The target is a bacterial histidine kinase, possibly a single domain of it: MKILLVDDEVELVSAMAERLSFRGIDADWTDNGEDAMRMAAENEYAVAVLDMKMPKISGLELQEKLSGAHPNMHFIFLSGHGSESDFKAGCAAGCNYLIKPIDLEKLLEKIHEVTG

The starting binder is an antibody Fv with heavy and light variable domains: VH: EVQLVESGGGLVQPGGSLRLSCAASGFTFSFYFMNWVRQAPGKGLEWVGEIKNKYGKYTTHYAESVKGRFTISRDDSKNSLYLQMNSLKTEDTAVYYCARLEPYGGKLDPSEEDKDPWGQGTTVTVSS VL: DIVMTQTPLSLSVTPGQPASISCKSSQSLQYSPRFTALNWVLQKPGQSPQRLIYEVSNRDSGVPDRFSGSGSGTDFTLKISRVEAEDVGVYYCMQLLSGPTFGQGTKLEIK

The two are predicted to dock like this:
């Protein structure tokens, strides 16, 4: 299973990818939406994990673009502490999200839920 | 509380067989790769082998010293890790530990209390 | 197999004095530009091993700040700025890049 991680915090997203590899999950990462769309066109990703707040494009806007091109892709959102209610108001009912700082076990639980 | 508890150690003759078990609790066992590490009396730590999780397709890797004689398996529904030891030699005499061996903690914040746990060990003695 | 070589194999230190343990690997442990798969493990007398430092320099929870790890590539160091009696035990470096392997261990004792 291959997943895509998109977060403008390079230290965070690269650490997430490395730690997922030690859980047997192949993860690519990028810090911007343009690269995310290019990477998703070049690779099949089962799950995209998207930061809600990024320069130039929100996680919700990126999800719309990716889901339009990739109807079988699942999405998990990352929300900053204290801003989860704002993201809930913007999400369709039942969107999957995690609150930063990220707990790797909770991320794996969400990946398992959406793919299993 | 995260715990790993080994069992099944004992005295066995050379050429014999023994099966070790490791019971895990306090964490989602199925998410982790698991390892066996041993320590001969008065000696240092020696990695024995690893079994990956579901996402790693349960693949196993072994130290050269035990290849072909030892088999690692797991049962995620029972939170249990196993080591089947066949064709035992006197140099297999050791305390055997089960462990998670990871370069990182389970959390992305390095100040977290998620430690890389080891069991208390179970003793295997291979002697005539 | 990646060979891990520790020096010294034994240290005897007066309380309050610093200690330093060197670990060298037979090949680079750098997994990516930002990550290196090198941990330090402590086994206190009569106890199971426990992780002390992960990813070269990150202390596990509850590890005193007198312990510090450093290094890159193939050369790594564990330092104890002020050795205390509770620090006695055997220290191992461990690589996790390809089939985990341990250094020989460094036994730390109090003079």
């Amino acid at each position: 299973m291959k997943i895509l991680l998109v977060d403008d915090e390079v230290e965070l997203v690269s650490a997430m990818a490395e730690r997922l590899s030690f859980r047997g999950i192949d993860a690519d990462w990028t810090d911007n939406g343009e690269d995310a769309m290019r990477m998703a066109a070049e690779n099949e990703y089962a799950v995209a994990v998207l930061d809600m707040k990024m320069p130039k494009i929100s996680g919700l806007e990126l999800q719309e673009k990716l889901s339009g091109a990739h109807p079988n892709m699942h999405f998990i959102f990352l929300s900053g502490h204290g801003s989860e209610s704002d993201f809930k108001a913007g999400c369709a009912a039942g969107c999957n999200y995690l609150i930063k700082p990220i707990d790797l076990e909770k991320l794996l639980e969400k990946i398992h839920e959406v793919t299993g | 509380e995260v715990q790993l508890v080994e069992s099944g150690g004992g005295l066995v003759q050379p050429g014999g067989s023994l099966r070790l078990s490791c019971a895990a609790s306090g964490f989602t066992f199925s998410f982790y790769f698991m390892n066996w590490v041993r320590q001969a009396p008065g000696k240092g730590l020696e990695w024995v082998g690893e079994i990956k999780n579901k996402y790693g397709k349960y693949t196993t890797h072994y130290a050269e010293s035990v290849k072909g004689r030892f088999t690692i398996s797991r049962d995620d529904s029972k939170n249990s890790l196993y080591l089947q030891m066949n064709s035992l030699k006197t140099e297999d005499t050791a305390v055997y530990y089960c462990a998670r061996l990871e370069p990182y903690g389970g959390k992305l914040d390095p100040s977290e209390e998620d430690k890389d746990p080891w069991g208390q060990g179970t003793t295997v003695t291979v002697s005539s | 197999d990646i060979v891990m070589t520790q020096t010294p194999l034994s240290l005897s230190v007066t309380p309050g004095q610093p200690a330093s343990i060197s670990c060298k690997s037979s090949q680079s442990l750098q997994y990516s530009p930002r990550f290196t798969a090198l941990n330090w493990v402590l086994q206190k007398p009569g106890q199971s091993p426990q992780r002390l430092i992960y990813e070269v320099s990150n202390r596990d929870s509850g590890v005193p700040d007198r312990f510090s790890g450093s290094g890159s590539g193939t050369d790594f160091t564990l330092k104890i700025s002020r050795v205390e009696a509770e620090d006695v035990g055997v220290y191992y470096c461990m690589q996790l890049l390809s089939g985990p392997t341990f250094g020989q261990g460094t036994k730390l004792e109090i003079k």

Numbering is sequential along each chain, not by an antibody scheme. Binder residues are marked heavy or light, and all others belong to the target. Every structure and binding outcome here comes from computational prediction, not measurement.

The site is largely helical. One helix presents Glu11, Glu18, Arg19, Phe22 and Arg23, while a loop around Ile102 leads into another carrying Leu104, Glu105 and His112. Light CDR1 meets the first helix, and the heavy loops span both. Each variant is compared with the parent sequence, meaning the best design so far.

The first variant combines heavy Thr28Asn+Tyr55Val+Leu108Ile with light Arg34His. In the parent, heavy Thr28 hydrogen-bonds to Glu105, heavy Tyr55 rests on Met1, Gly24 and Ile25, heavy Leu108 nestles among Leu12, Ala15, Met16, Arg19 and Ile102, and light Arg34 forms a salt bridge with Glu11. Together, the substitutions are predicted to impair binding. Asparagine keeps only a backbone hydrogen bond, valine and histidine hardly reach the target, and isoleucine loses Leu12 and Ile102. Any of these losses could contribute.

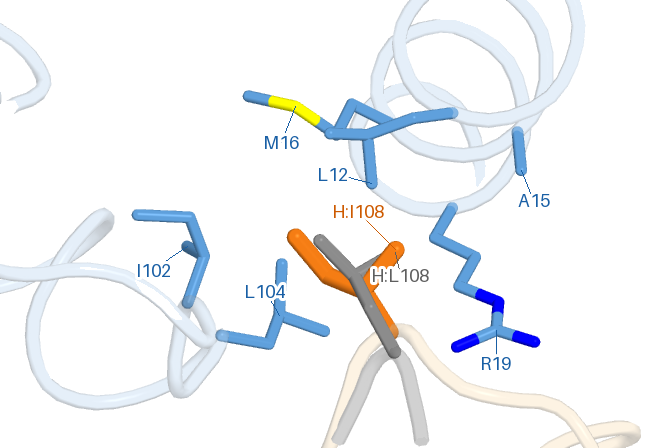
Heavy Leu108Ile, with the old side chain gray, the new one orange, and target residues including Leu12, Met16 and Ile102 blue. Dashes in these pictures mark polar contacts in a single prediction; only those that persist from model to model count as bonds in the text.

Heavy Pro103Ser + light Ser32Met changes a proline lying against Phe22 and a serine hydrogen-bonded to Glu18. This leaves the antibody a weaker predicted binder. The new serine only grazes Phe22, and methionine touches Glu18 without the hydrogen bond. Each position probably loses the chemistry its partner prefers.

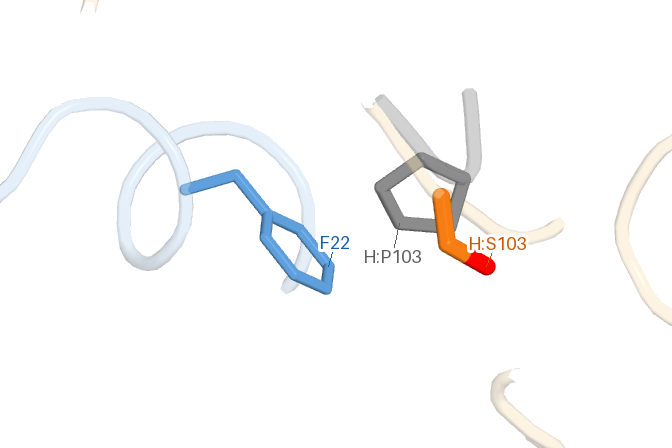
Heavy Pro103Ser beside target Phe22.

Heavy Tyr55Arg + light Arg34Leu replaces the ring on Met1, Gly24 and Ile25, along with the partner of Glu11. The predicted interface is far worse than that of the parent sequence. No reliable binding pose emerges, so contacts cannot explain the result.

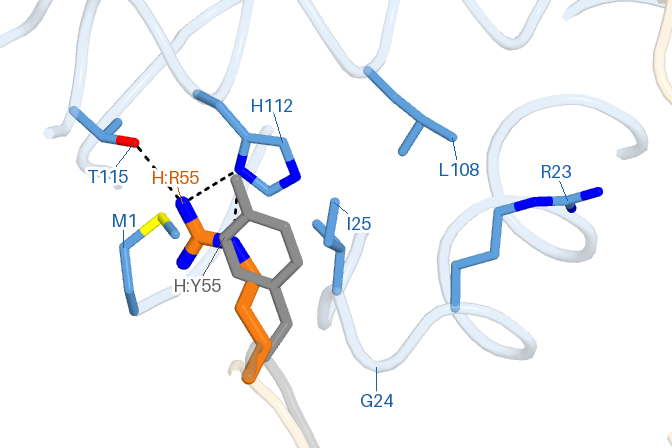
Heavy Tyr55Arg with target Met1, Arg23, Gly24, Ile25 and His112.

Heavy Tyr32Ala+Gly105Glu alters a tyrosine that lies against Arg23 and hydrogen-bonds to Glu105, and a glycine that brushes Arg19. In predicted binding, this is a large step backward. The antibody cannot be placed with confidence; lost aromatic packing and crowding at the former glycine are both possible causes.

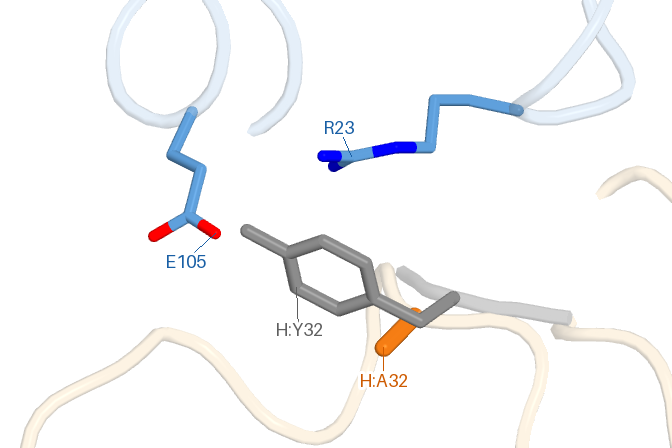
Heavy Tyr32Ala with target Arg23 and Glu105.

Heavy Tyr32Arg+Phe33Tyr+Tyr55Val+Lys107His changes both of those tyrosines, a phenylalanine against Phe22, Arg23 and Gly24, and a lysine that pairs with Asp103 and bonds to Arg19 through its backbone. In the model, this variant seems to bind far less strongly than the parent sequence. Its pose is uncertain, and no single substitution can be blamed.

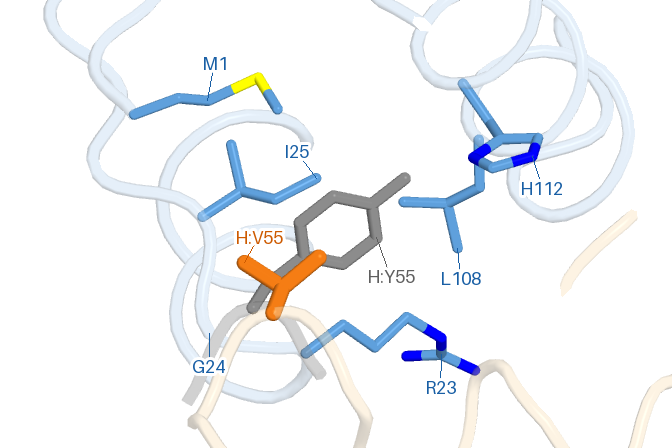
Heavy Tyr55Val with target Met1, Gly24, Ile25 and His112.

Heavy Phe31Arg+Tyr32His replaces neighboring rings, the first lying on target Glu105, Leu108 and Glu109, the second on Arg23 and Glu105. The pair is predicted to impair binding severely, again with no dependable pose. Although arginine might seem suited to the glutamates, this surface may need broad aromatic packing more than added charge.

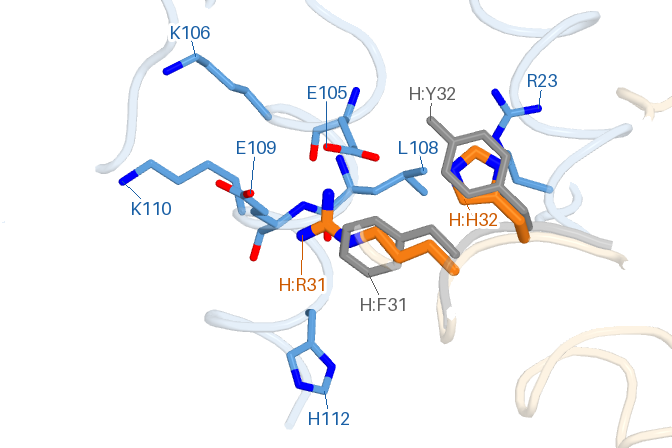
Heavy Phe31Arg+Tyr32His laid onto the parent's pose, near target Arg23, Glu105, Leu108 and Glu109.

Heavy Gly106Asn + light Tyr31His changes a glycine that skims Arg23 and Asp103 through Glu105, and a tyrosine resting on Glu18. This leaves the antibody a stronger predicted binder. Asparagine hydrogen-bonds to Arg23, its backbone pairs with that of Leu104, and histidine adds a hydrogen bond to Glu18 while still packing there. These polar contacts plausibly explain the gain, though neither substitution is tested alone. Both enter the parent sequence.

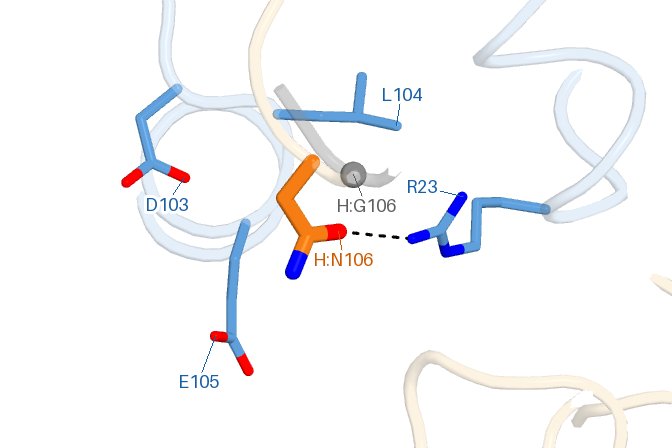
Heavy Gly106Asn among target Arg23, Asp103, Leu104 and Glu105.

The next variant joins heavy Asn106Arg+Leu108Phe with light Ser32Lys+Arg34Asn. The old residues engage, respectively, Arg23 and Leu104, the patch around Met16, Glu18, and Glu11. The computed interface is likely worse than the parent's. Arginine and asparagine find no lasting partner, lysine loses the Glu18 hydrogen bond, and phenylalanine covers the patch but lacks the backbone bond that leucine now makes to Ile102. Packing apparently does not replace these polar links.

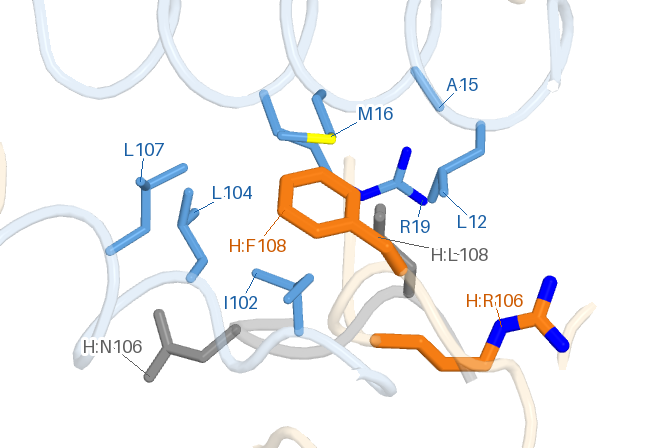
Heavy Leu108Phe+Asn106Arg with target Leu12, Met16, Arg19, Ile102 and Leu104.

Heavy Ser30Ile + light Phe35Leu changes a serine without a stable contact and a ring against Glu18 and Phe22. In predicted binding, this is neither a gain nor a loss. Isoleucine reaches His112, to which heavy Tyr55 gains a hydrogen bond, while leucine loses Phe22. The effects may cancel or simply be small, and the parent sequence stays.

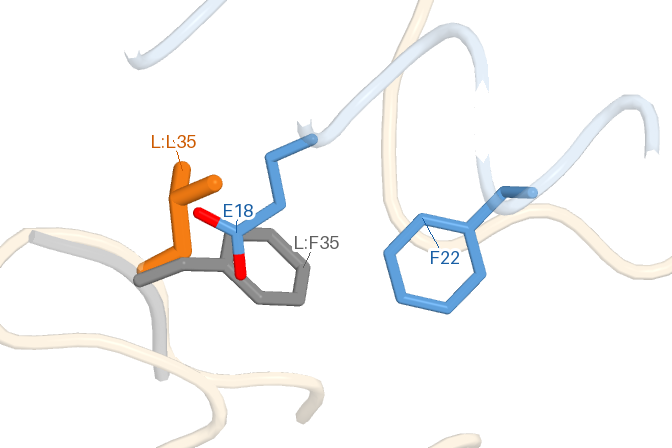
Light Phe35Leu beside target Glu18 and Phe22.

Heavy Thr28Ser+Tyr32Ala+Asn106Asp+Leu108Arg alters residues touching Glu105, Arg23, Leu104 and the Met16 patch. The modelled variant seems to bind less strongly than the parent sequence. Serine still bonds to Glu105, but the other new residues make only glancing contact. Placing charged arginine at a largely nonpolar patch is one likely cost.

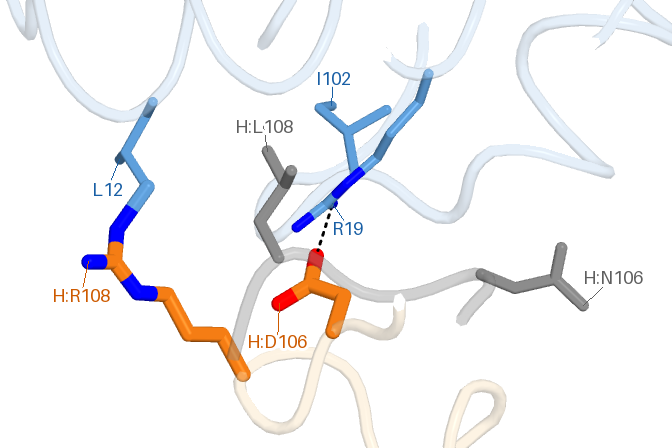
Heavy Leu108Arg+Asn106Asp, with the parent laid onto the new pose, near target Leu12, Arg19 and Ile102.

In heavy Ser30Ile+Lys54Glu+Tyr104Phe+Lys107Ser, the first two positions start with little or no contact. The tyrosine lies on Arg19 and Phe22 and bonds to the Arg19 backbone, while heavy Lys107 bonds to Arg19 through its own backbone. The combination is predicted to improve binding. Phenylalanine gives up the hydroxyl's bond but adds Leu104 packing, serine keeps the backbone bond, and glutamate makes no lasting contact. Isoleucine and heavy Tyr55 again engage His112. Extra nonpolar contact may help, although the His112 contacts brought no net gain earlier. All four substitutions enter the parent sequence.

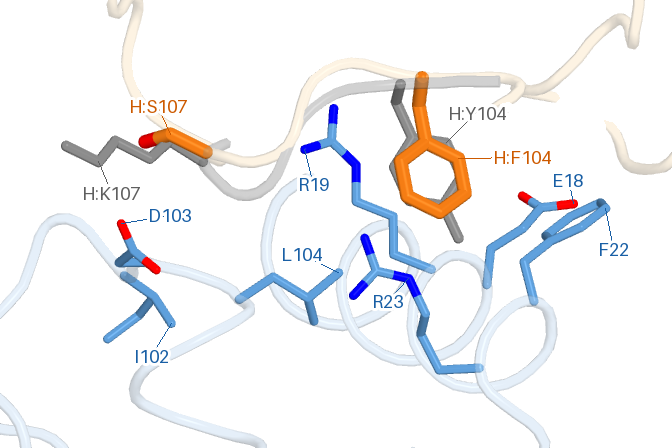
Heavy Tyr104Phe+Lys107Ser with target Arg19, Phe22, Asp103 and Leu104.

Heavy Asp116Ala + light Arg34Thr replaces an aspartate with no regular target partner and the arginine paired with Glu11. This leaves an about equally good predicted binder, and the parent is retained. The salt bridge disappears, as does the bond from heavy Tyr55 to His112, suggesting that neither is essential here.

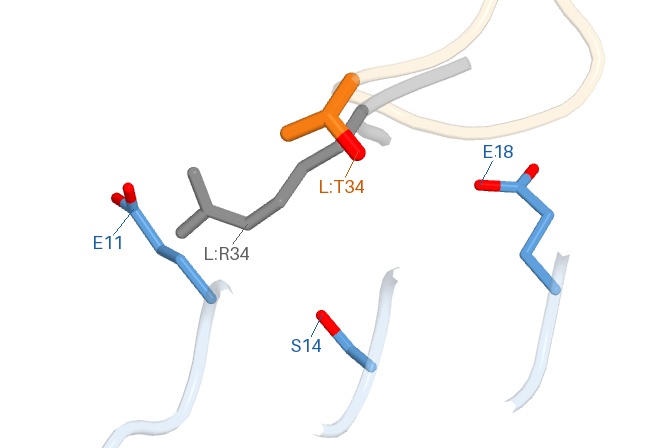
Light Arg34Thr with target Glu11, Ser14 and Glu18.

Heavy Tyr55Asp+Asn106Asp changes the ring touching Met1, Gly24, Ile25 and His112, and the asparagine bonded to Arg23 and Leu104. The computed interface is likely on a par with the parent's. Heavy Asp55 keeps all those partners except Met1. Heavy Asp106 keeps the backbone bond and forms a salt bridge with Arg23, perhaps offset by repulsion from nearby Glu105. Neither is carried forward.

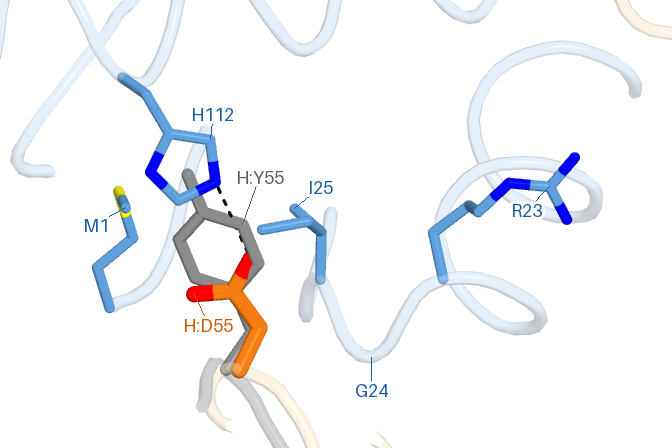
Heavy Tyr55Asp with target Met1, Gly24, Ile25 and His112.

Heavy Glu112Lys + light Phe35Leu reverses a charge that has no stable target contact and revisits the ring on Glu18 and Phe22. Predicted binding neither gains nor loses, so the parent stands. Lysine remains unengaged, and leucine this time keeps both contacts, suggesting that an aliphatic side chain suffices.

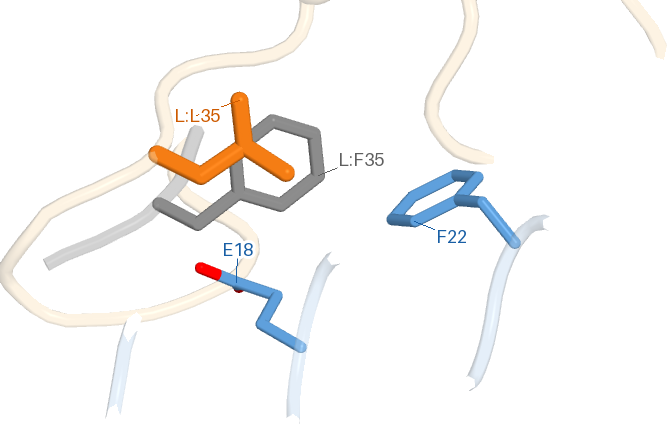
Light Phe35Leu with target Glu18 and Phe22.

Heavy Tyr55Met+Asn106Met replaces the side chains that hydrogen-bond to His112 and Arg23, respectively. In the prediction, this variant seems to bind less strongly than the parent sequence. The methionines touch Gly24, Ile25 and Leu104, but the hydrogen bonds vanish, including the backbone link to Leu104. Since the aspartates kept those bonds and were tolerated, polar bonding at one or both positions probably matters.

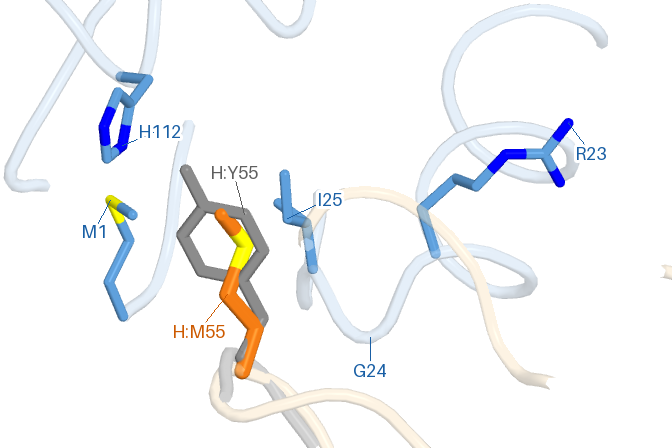
Heavy Tyr55Met with target Met1, Gly24, Ile25 and His112.

The best design overall, predicted to bind better than the start, carries heavy Ser30Ile+Lys54Glu+Tyr104Phe+Gly106Asn+Lys107Ser and light Tyr31His: VH: EVQLVESGGGLVQPGGSLRLSCAASGFTFIFYFMNWVRQAPGKGLEWVGEIKNEYGKYTTHYAESVKGRFTISRDDSKNSLYLQMNSLKTEDTAVYYCARLEPFGNSLDPSEEDKDPWGQGTTVTVSS VL: DIVMTQTPLSLSVTPGQPASISCKSSQSLQHSPRFTALNWVLQKPGQSPQRLIYEVSNRDSGVPDRFSGSGSGTDFTLKISRVEAEDVGVYYCMQLLSGPTFGQGTKLEIK

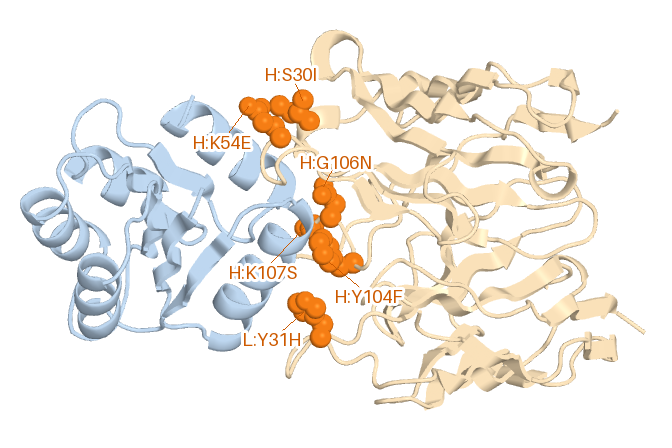
The final complex, with the target pale blue, the binder pale orange, and side chains that differ from the start as orange spheres.

For this target, the predictions favor a heavy CDR3 that combines nonpolar packing with well-placed polar groups. Heavy Pro103 and Phe104 cover target Phe22, heavy Leu108 fits the patch around Met16, and a short polar residue at heavy 106, asparagine or perhaps aspartate, links Arg23 and Leu104. Around this core, they favor aromatic rings at heavy 31 to 33, a side chain that can both pack and hydrogen-bond at heavy 55, and hydrogen-bond donors for Glu18 at light 31 and 32. Light 34 and 35 appear more forgiving.

Because substitutions always come in groups, these preferences are inferences. The predictions argue against stripping the heavy CDR1 rings, trading the hydrogen bonds to Glu18 and Arg23 for packing alone, and introducing arginine at heavy 31, 32, 55, 106 or 108.